# Designing a minibinder against Barstar

The target is Barstar from Cyanophyceae, an inhibitor of the ribonuclease barnase.

Target sequence: MNNILATLQGDREPGIYTITGDLALDELIAACEERHFKLFVIEGDRIASKSDFLRESSQVMNFPDYFGANWDGFEECLTDLEWLPANGYVVLYLHPEHFATAQPDDWAVLISILRSAVEQWKDTESPLFVFLQPHPSSSIEFEKL

The binder is a 65-residue protein built around two helices.

Starting binder sequence: PLSLLSEEEREELKDAFQRAMIYVYNYIQMLEARRGAGEEESEEERRAKAILLRIMKEYRELFNQ

A model of the two together, with the target as the first chain:
């Protein structure tokens, strides 16, 4: 947990990270509120497809009514977020391995979009951080916290 | 309190609290996003926040001793 908080404080660049320890969700919520960061919590237990992910993420991020449920629309909305202005953005994606295992090609597209979005937000004053918490036996590998 | 539960039962209870926090948190976020900018917090929003705080307090009392 302390590595996550240190990352949000600027000890690490914005990026995609894997959480390897216990997650204190209440502490993460409090830390985001203190910093005026917007926290998005995606529960991946029942996300095993592109359509599942697009439905769940659009609800969590409150995408506008014009959202076309496709990857281009997801990227456009994720790099916009004007309806949710904040000093930074945090995506916490729990149990991502169900999607990654079931549809690996679409998972790769999602990861490509997330990487692009992280880079685009670096050009602004509002960073984007993505934290993945997979099962420890998962093959999902990003910089570990 | 938790000493009557097995390690597996403690993890199940911890998971149940976390899922409840996620549900209520996301519900609050939806309510906040759907009210207009500059509008006051609704009564439903205040009640949901109170529920979240109570869940977080119980969680900390059970697991962060």
């Amino acid at each position: 947990m302390n590595n996550i908080l240190a990352t949000l404080q600027g000890d690490r660049e914005p990026g995609i990270y894997t959480i390897t320890g216990d997650l204190a969700l209440d502490e993460l919520i409090a830390a985001c509120e203190e910093r005026h960061f917007k926290l998005f919590v995606i529960e991946g237990d029942r996300i095993a497809s592109k359509s599942d992910f697009l439905r769940e993420s659009s609800q969590v991020m409150n995408f506008p009514d014009y959202f076309g449920a496709n990857w281009d629309g997801f990227e456009e909305c994720l790099t916009d977020l004007e309806w949710l202005p904040a000093n930074g953005y945090v995506v916490l994606y729990l149990h991502p391995e169900h999607f990654a295992t079931a549809q690996p090609d679409d998972w790769a597209v999602l990861i490509s979009i997330l990487r692009s979005a992280v880079e685009q937000w670096k050009d602004t004053e509002s960073p984007l951080f993505v934290f993945l918490q997979p099962h420890p036996s998962s093959s999902i590998e990003f910089e570990k916290l | 309190p938790l000493s009557l539960l097995s390690e597996e039962e403690r993890e199940e209870l911890k998971d149940a609290f976390q899922r409840a926090m996620i549900y209520v948190y996301n519900y609050i976020q939806m309510l906040e996003a759907r009210r207009g900018a500059g509008e006051e917090e609704s009564e439903e929003e205040r009640r949901a926040k109170a529920i979240l705080l109570r869940i977080m307090k119980e969680y900390r009392e059970l697991f962060n001793q």

The target site combines a helix (Leu25, Asp26, Ile29, Glu33), a strand running from Lys38 to Glu43, and loops carrying Leu23, Asn62, Trp83 and Leu84. Every structure and outcome here comes from computer prediction, and no binding has been measured. Each round edits the parent sequence, the best design up to that point, and edits always refer to binder residues.

## Round 1: Asn26→Phe + Tyr59→Val

Predicted affinity is much lower. On the first helix, Asn26 hydrogen-bonds to the backbone of target Val41; Phe cannot, and rests against target Gln59 and Val60 instead. On the second helix, Val59 loses Tyr's faint contact with target Asp26. The binder shifts position, perhaps to accommodate the ring.

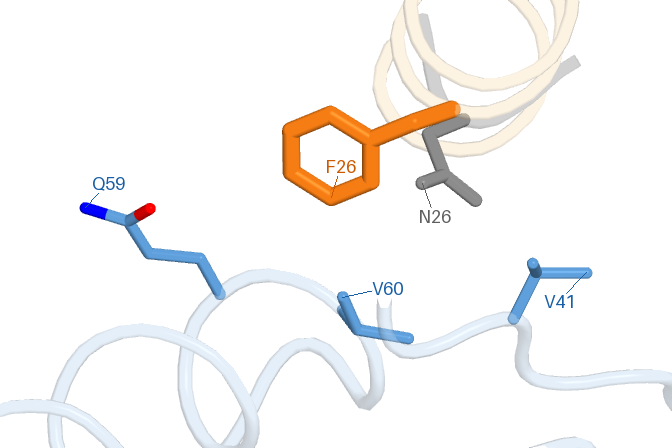
Asn26→Phe beside target Val41, Gln59 and Val60, with the old side chain gray, the new one orange and target residues blue. The close-ups each come from a single predicted structure, whose polar contacts are dashed; the text follows the consensus of the predictions, so the two can differ.

## Round 2: Lys14→Asn + Tyr25→Phe + Ala33→Leu

This combination lowers predicted affinity. Asn14 gives up a salt bridge to target Asp22. Phe25 still covers target Ile29, Leu39 and Val41, but lacks the hydroxyl that bonds to the Leu39 backbone. Leu33 adds target Leu84 to Ala's contact with target Asn62, apparently too little to offset the polar losses.

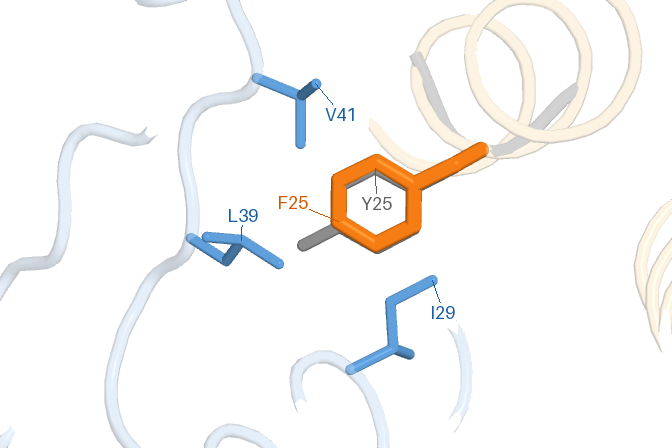
Tyr25→Phe with target Ile29, Leu39 and Val41.

## Round 3: Gln18→Asn + Gln29→Glu + Met56→Phe

The result is lower predicted affinity. Asn18 loses Gln's slight reach to target Leu23 and Leu25. Glu29 turns a hydrogen bond with target Lys38 into a salt bridge, but approaches the like-charged target Glu33. Phe56 extends Met's contact with target Asp26 to Leu25 and Ile29, and the binder moves. Repulsion or bulk could be responsible.

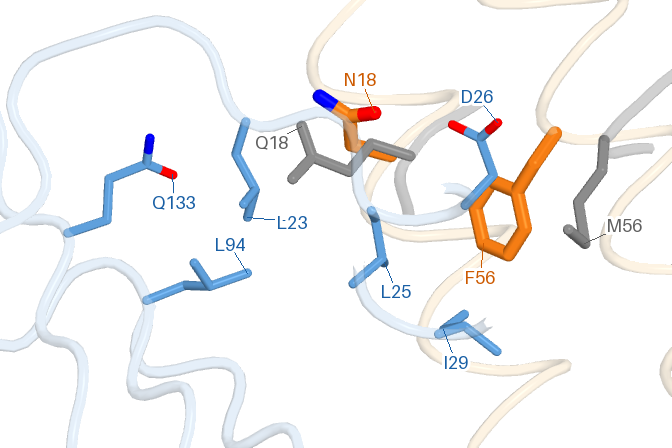
Met56→Phe and Gln18→Asn near target Leu23, Leu25, Asp26 and Ile29.

## Round 4: Ile22→Val + Tyr25→Ser + Arg60→Asn

Predicted affinity is about unchanged, so the parent sequence stays. Val22 keeps target Val41 and trades Leu25 for Glu43. Ser25 loses all of Tyr's contacts, and Asn60 gives up the salt bridge to target Asp26. Binder Met21 now meets target Leu25 and Asp26, while binder Gln29 takes over the bond to the target Leu39 backbone, which may compensate.

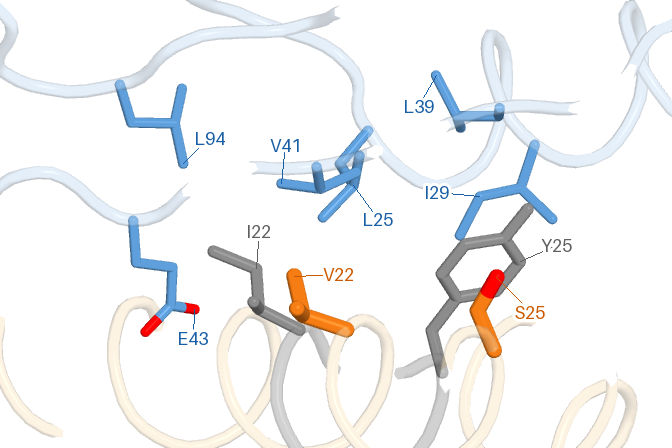
Ile22→Val and Tyr25→Ser near target Leu25, Ile29, Leu39 and Val41.

## Round 5: Ile22→Gln + Gln29→Glu

Here predicted affinity drops. Gln22 keeps target Val41 but loses Leu25, placing a polar amide on a hydrophobic patch, which is plausibly costly. Glu29 again pairs with target Lys38, and again the design falls behind.

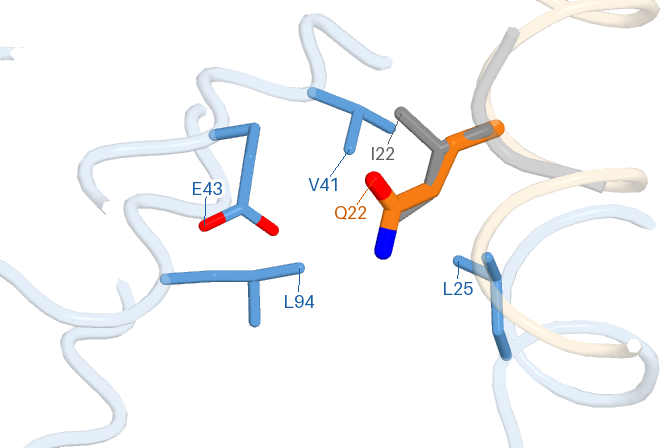
Ile22→Gln with target Leu25 and Val41.

## Round 6: Arg19→Tyr + Ile22→Val

Little changes in predicted affinity, and neither edit is kept. Tyr19 replaces Arg's salt bridge to target Asp45 with a hydrogen bond, and lies against both Asp45 and Glu43. Val22 touches only target Val41. It stays hydrophobic, which may explain why it is tolerated here.

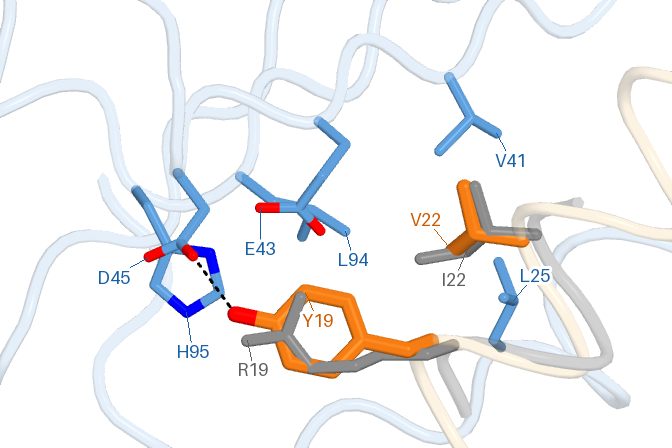
Ile22→Val and Arg19→Tyr near target Leu25, Val41, Glu43 and Asp45.

## Round 7: Arg19→Tyr + Arg60→Ala

Predicted affinity stays roughly level, leaving the parent sequence in place. Tyr19 again bonds to target Asp45 and leans on Glu43, while Ala60 no longer reaches target Asp26. Neither salt bridge seems essential, perhaps because water competes well for exposed charges.

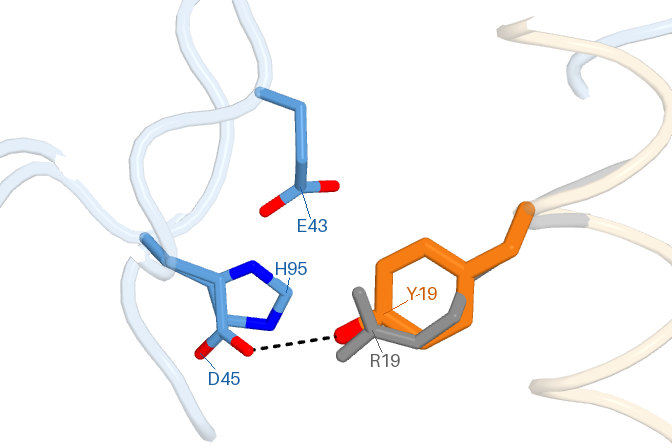
Arg19→Tyr with target Glu43 and Asp45.

## Round 8: Ala33→Pro + Arg60→Val

The pair gives lower predicted affinity. Pro33 keeps Ala's contact with target Asn62, and Val60 only grazes target Asp26. Since losing that salt bridge was tolerated before, the contacts explain little. Proline disrupts helices and valine favors them only weakly, so the cost may lie in the fold.

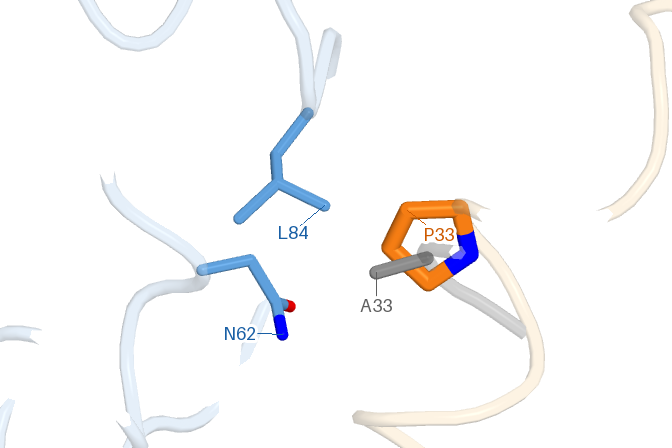
Ala33→Pro with target Asn62 and Leu84.

## Round 9: Asn26→Pro + Glu32→Arg + Ala33→Leu

Predicted affinity falls steeply. Arg32 swaps a marginal contact with target Lys38 for a salt bridge to target Glu33, and Leu33 again adds target Leu84. Pro26, however, loses the bond to target Val41, and binder Tyr25 loses its bond to target Leu39. A proline in the middle of the binding helix is the likeliest cause.

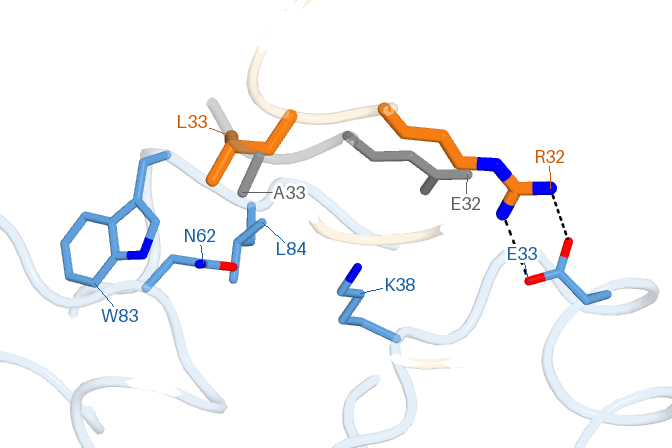
Ala33→Leu and Glu32→Arg near target Glu33, Lys38, Asn62 and Leu84.

## Round 10: Asn26→Met + Gln29→Arg + Arg60→Leu

This design has far lower predicted affinity. Met26 exchanges the bond to target Val41 for contact with target Phe40 and Val60. Arg29 pairs with target Glu33 but crowds the positive Lys38, Gln's former partner. Leu60 loses the salt bridge to target Asp26. Every replacement of Asn26 has accompanied a large drop, suggesting that a small polar residue fits best.

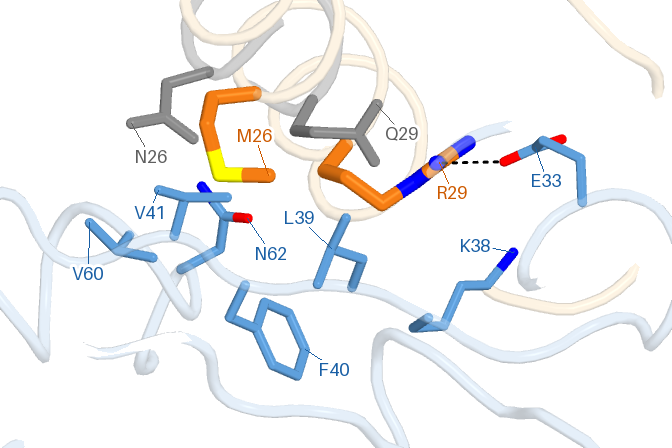
Gln29→Arg and Asn26→Met near target Glu33, Lys38, Phe40, Val41 and Val60.

## Round 11: Gln18→Tyr + Arg19→Lys

Predicted affinity is higher, and this becomes the parent sequence. Where Gln18 only brushed the target, Tyr18 hydrogen-bonds to the backbone of target Leu23 and Leu25 and lies against Ala24 and Leu25. Lys19 pairs with target Glu43 as well as Asp45. Both edits could contribute. Binder Asn26 loses its bond to target Val41, so that bond alone probably does not explain the earlier drops.

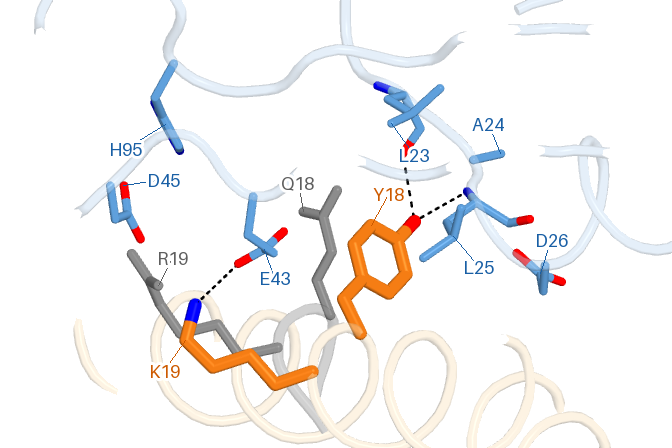
Gln18→Tyr and Arg19→Lys with target Leu23, Ala24, Leu25, Glu43 and Asp45.

## Round 12: Lys14→Ala + Met56→Glu

These edits bring lower predicted affinity. Lys14 now only skims target Leu23, so Ala removes little. Met56 lies against target Asp26 and Ile29; Glu loses Ile29 and puts a negative charge beside Asp26. That repulsion is the likelier cause.

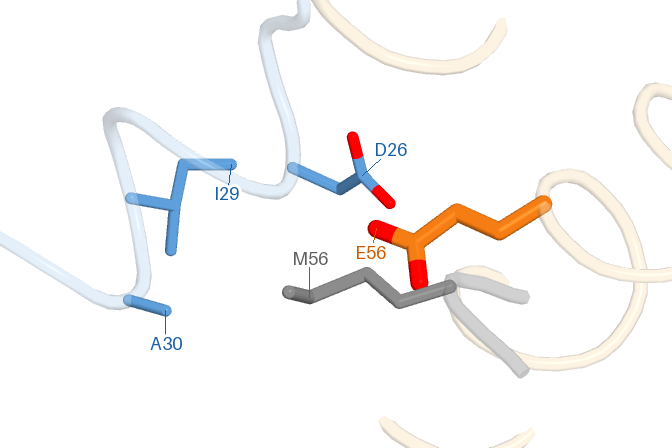
Met56→Glu with target Asp26, Ile29 and Ala30.

## Round 13: Glu7→Pro + Tyr23→Ala + Met30→Lys

Predicted affinity declines. Positions 7 and 23 make no lasting target contact before or after, and Lys30 loses only Met's light touch on target Asn62. The effect may be indirect, through the first helix: binder Tyr18 loses its bond to target Leu25, and binder Lys19 its salt bridge to target Glu43.

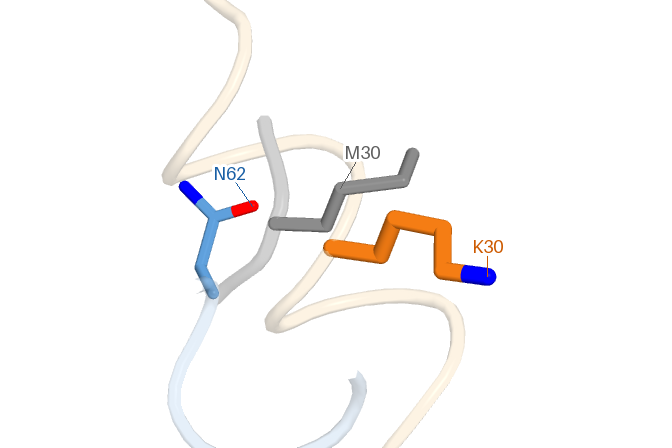
Met30→Lys near target Asn62.

## Round 14: Gln29→Asn + Met30→Lys + Ala33→Val

Predicted affinity rises, and all three edits enter the parent sequence. Asn29 keeps target Leu84 but gives up Gln's contact with Phe40 and bond to Leu39. Lys30, like Met, only grazes target Asn62. Val33 adds target Trp83 to Ala's contacts with Asn62 and Leu84, and binder Ala37 also reaches Trp83. Closer hydrophobic packing on this loop may be the benefit, though no edit is tested alone.

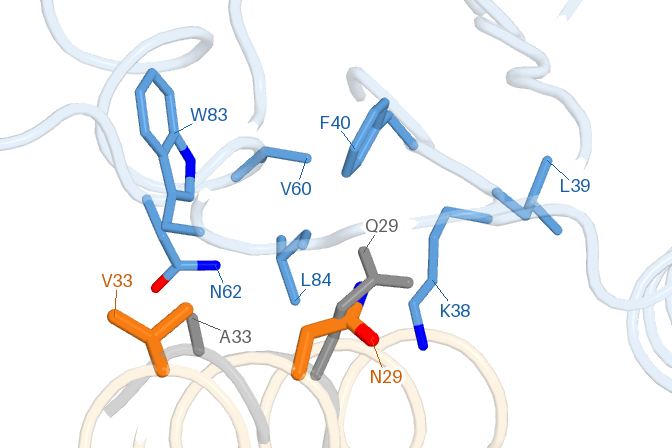
Gln29→Asn and Ala33→Val near target Leu39, Phe40, Asn62, Trp83 and Leu84.

## Round 15: Glu39→Gly + Ile51→Arg + Tyr59→Phe

The variant shows lower predicted affinity. Neither loop position 39 nor second-helix position 51 touches the target steadily, before or after. Phe59 loses Tyr's contact with target Asp26. The binder shifts and its Tyr18 loses both backbone bonds, which these local changes do not readily explain.

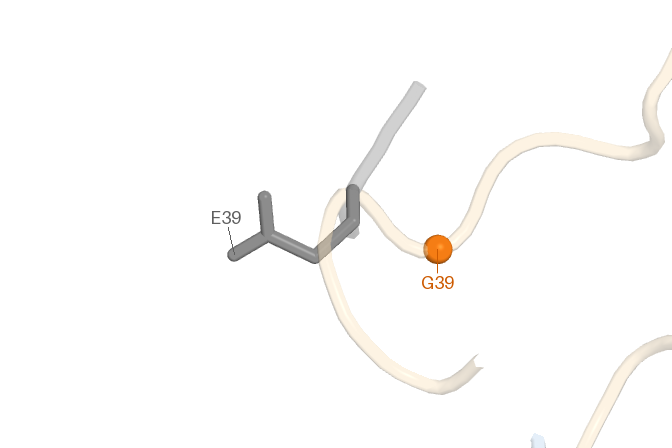
Glu39→Gly, with no target residue close enough to be drawn.

## Round 16: Ile22→Val + Asn29→Met + Val33→Lys

A large fall in predicted affinity follows. Val22 keeps target Val41 but loses Leu25 and Glu43. Met29 loses target Leu84, and Lys33 keeps only target Asn62, leaving Trp83 and Leu84. The binder also moves. Because Val22 was tolerated earlier, losing the hydrophobic loop contacts is the stronger suspect.

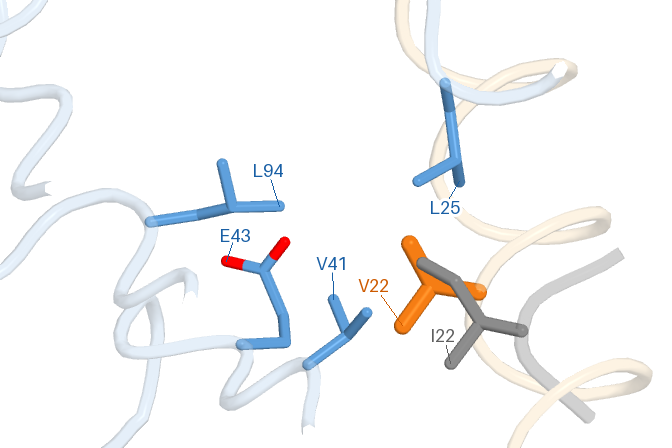
Ile22→Val with target Leu25, Val41 and Glu43.

## Round 17: Tyr18→Asn + Tyr59→Phe + Asn64→Ile

Predicted affinity is far lower. Asn18, presumably too short, loses all of Tyr's contacts with target Leu23, Ala24 and Leu25. Phe59 leaves target Asp26, and Ile64, near the chain's end, loses a faint contact with it. The binder shifts, as it has whenever Tyr59 is replaced, so the loss of Tyr18 may be only part of the cause.

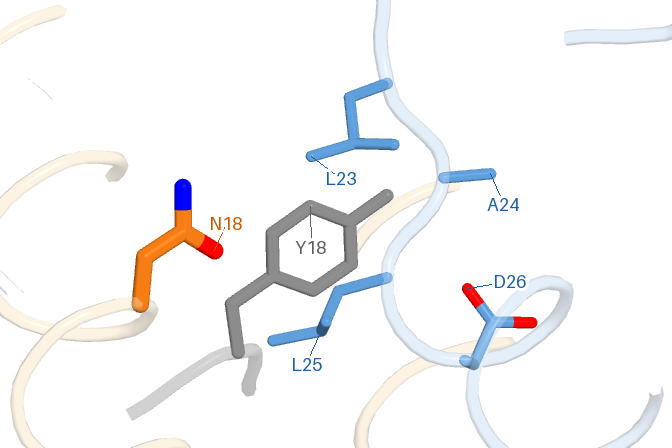
Tyr18→Asn with target Leu23, Ala24, Leu25 and Asp26.

## The best design

The best design comes from round 14 and carries Gln18→Tyr + Arg19→Lys + Gln29→Asn + Met30→Lys + Ala33→Val. Its predicted affinity is much higher than that of the starting design, and its interface is modelled with confidence.

Final binder sequence: PLSLLSEEEREELKDAFYKAMIYVYNYINKLEVRRGAGEEESEEERRAKAILLRIMKEYRELFNQ

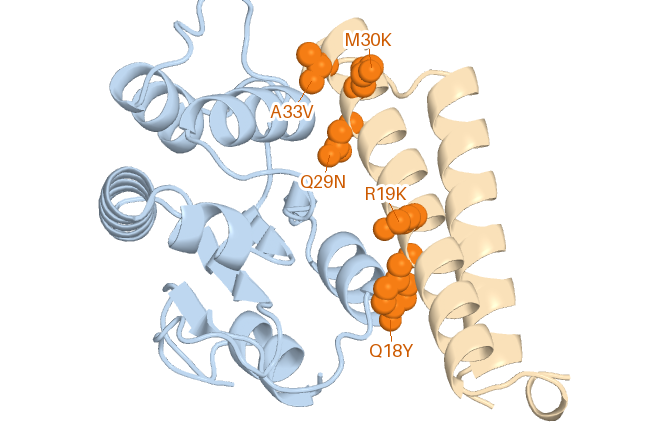
The final complex, with the target pale blue, the binder pale orange and side chains that differ from the start as orange spheres.

## What Barstar wants from a binder

The predictions favor a first helix held at two places. At one, binder Tyr18 offers a ring and hydrogen bonding to target Leu23 through Leu25, with Lys19 beside the acidic target Glu43. At the other, compact binder residues Asn29, Val33 and Ala37 cover target Trp83 and Leu84, while binder Glu32 pairs with target Lys38.

Between them, the predictions favor hydrophobic binder residues at 21 and 22 over target Leu25, Ile29 and Val41, and Asn at 26. Binder Tyr25 bonds to the target Leu39 backbone, although one design does about as well without it. On the second helix, Met56 and Tyr59 suit the surface around target Asp26, whereas Arg60 appears replaceable.

The predictions disfavor helical prolines, large hydrophobic residues at binder position 26, charge at 29 or 33, a polar residue at 22, and an acid or bulky ring at 56. Since edits always come in groups, each of these preferences is an inference.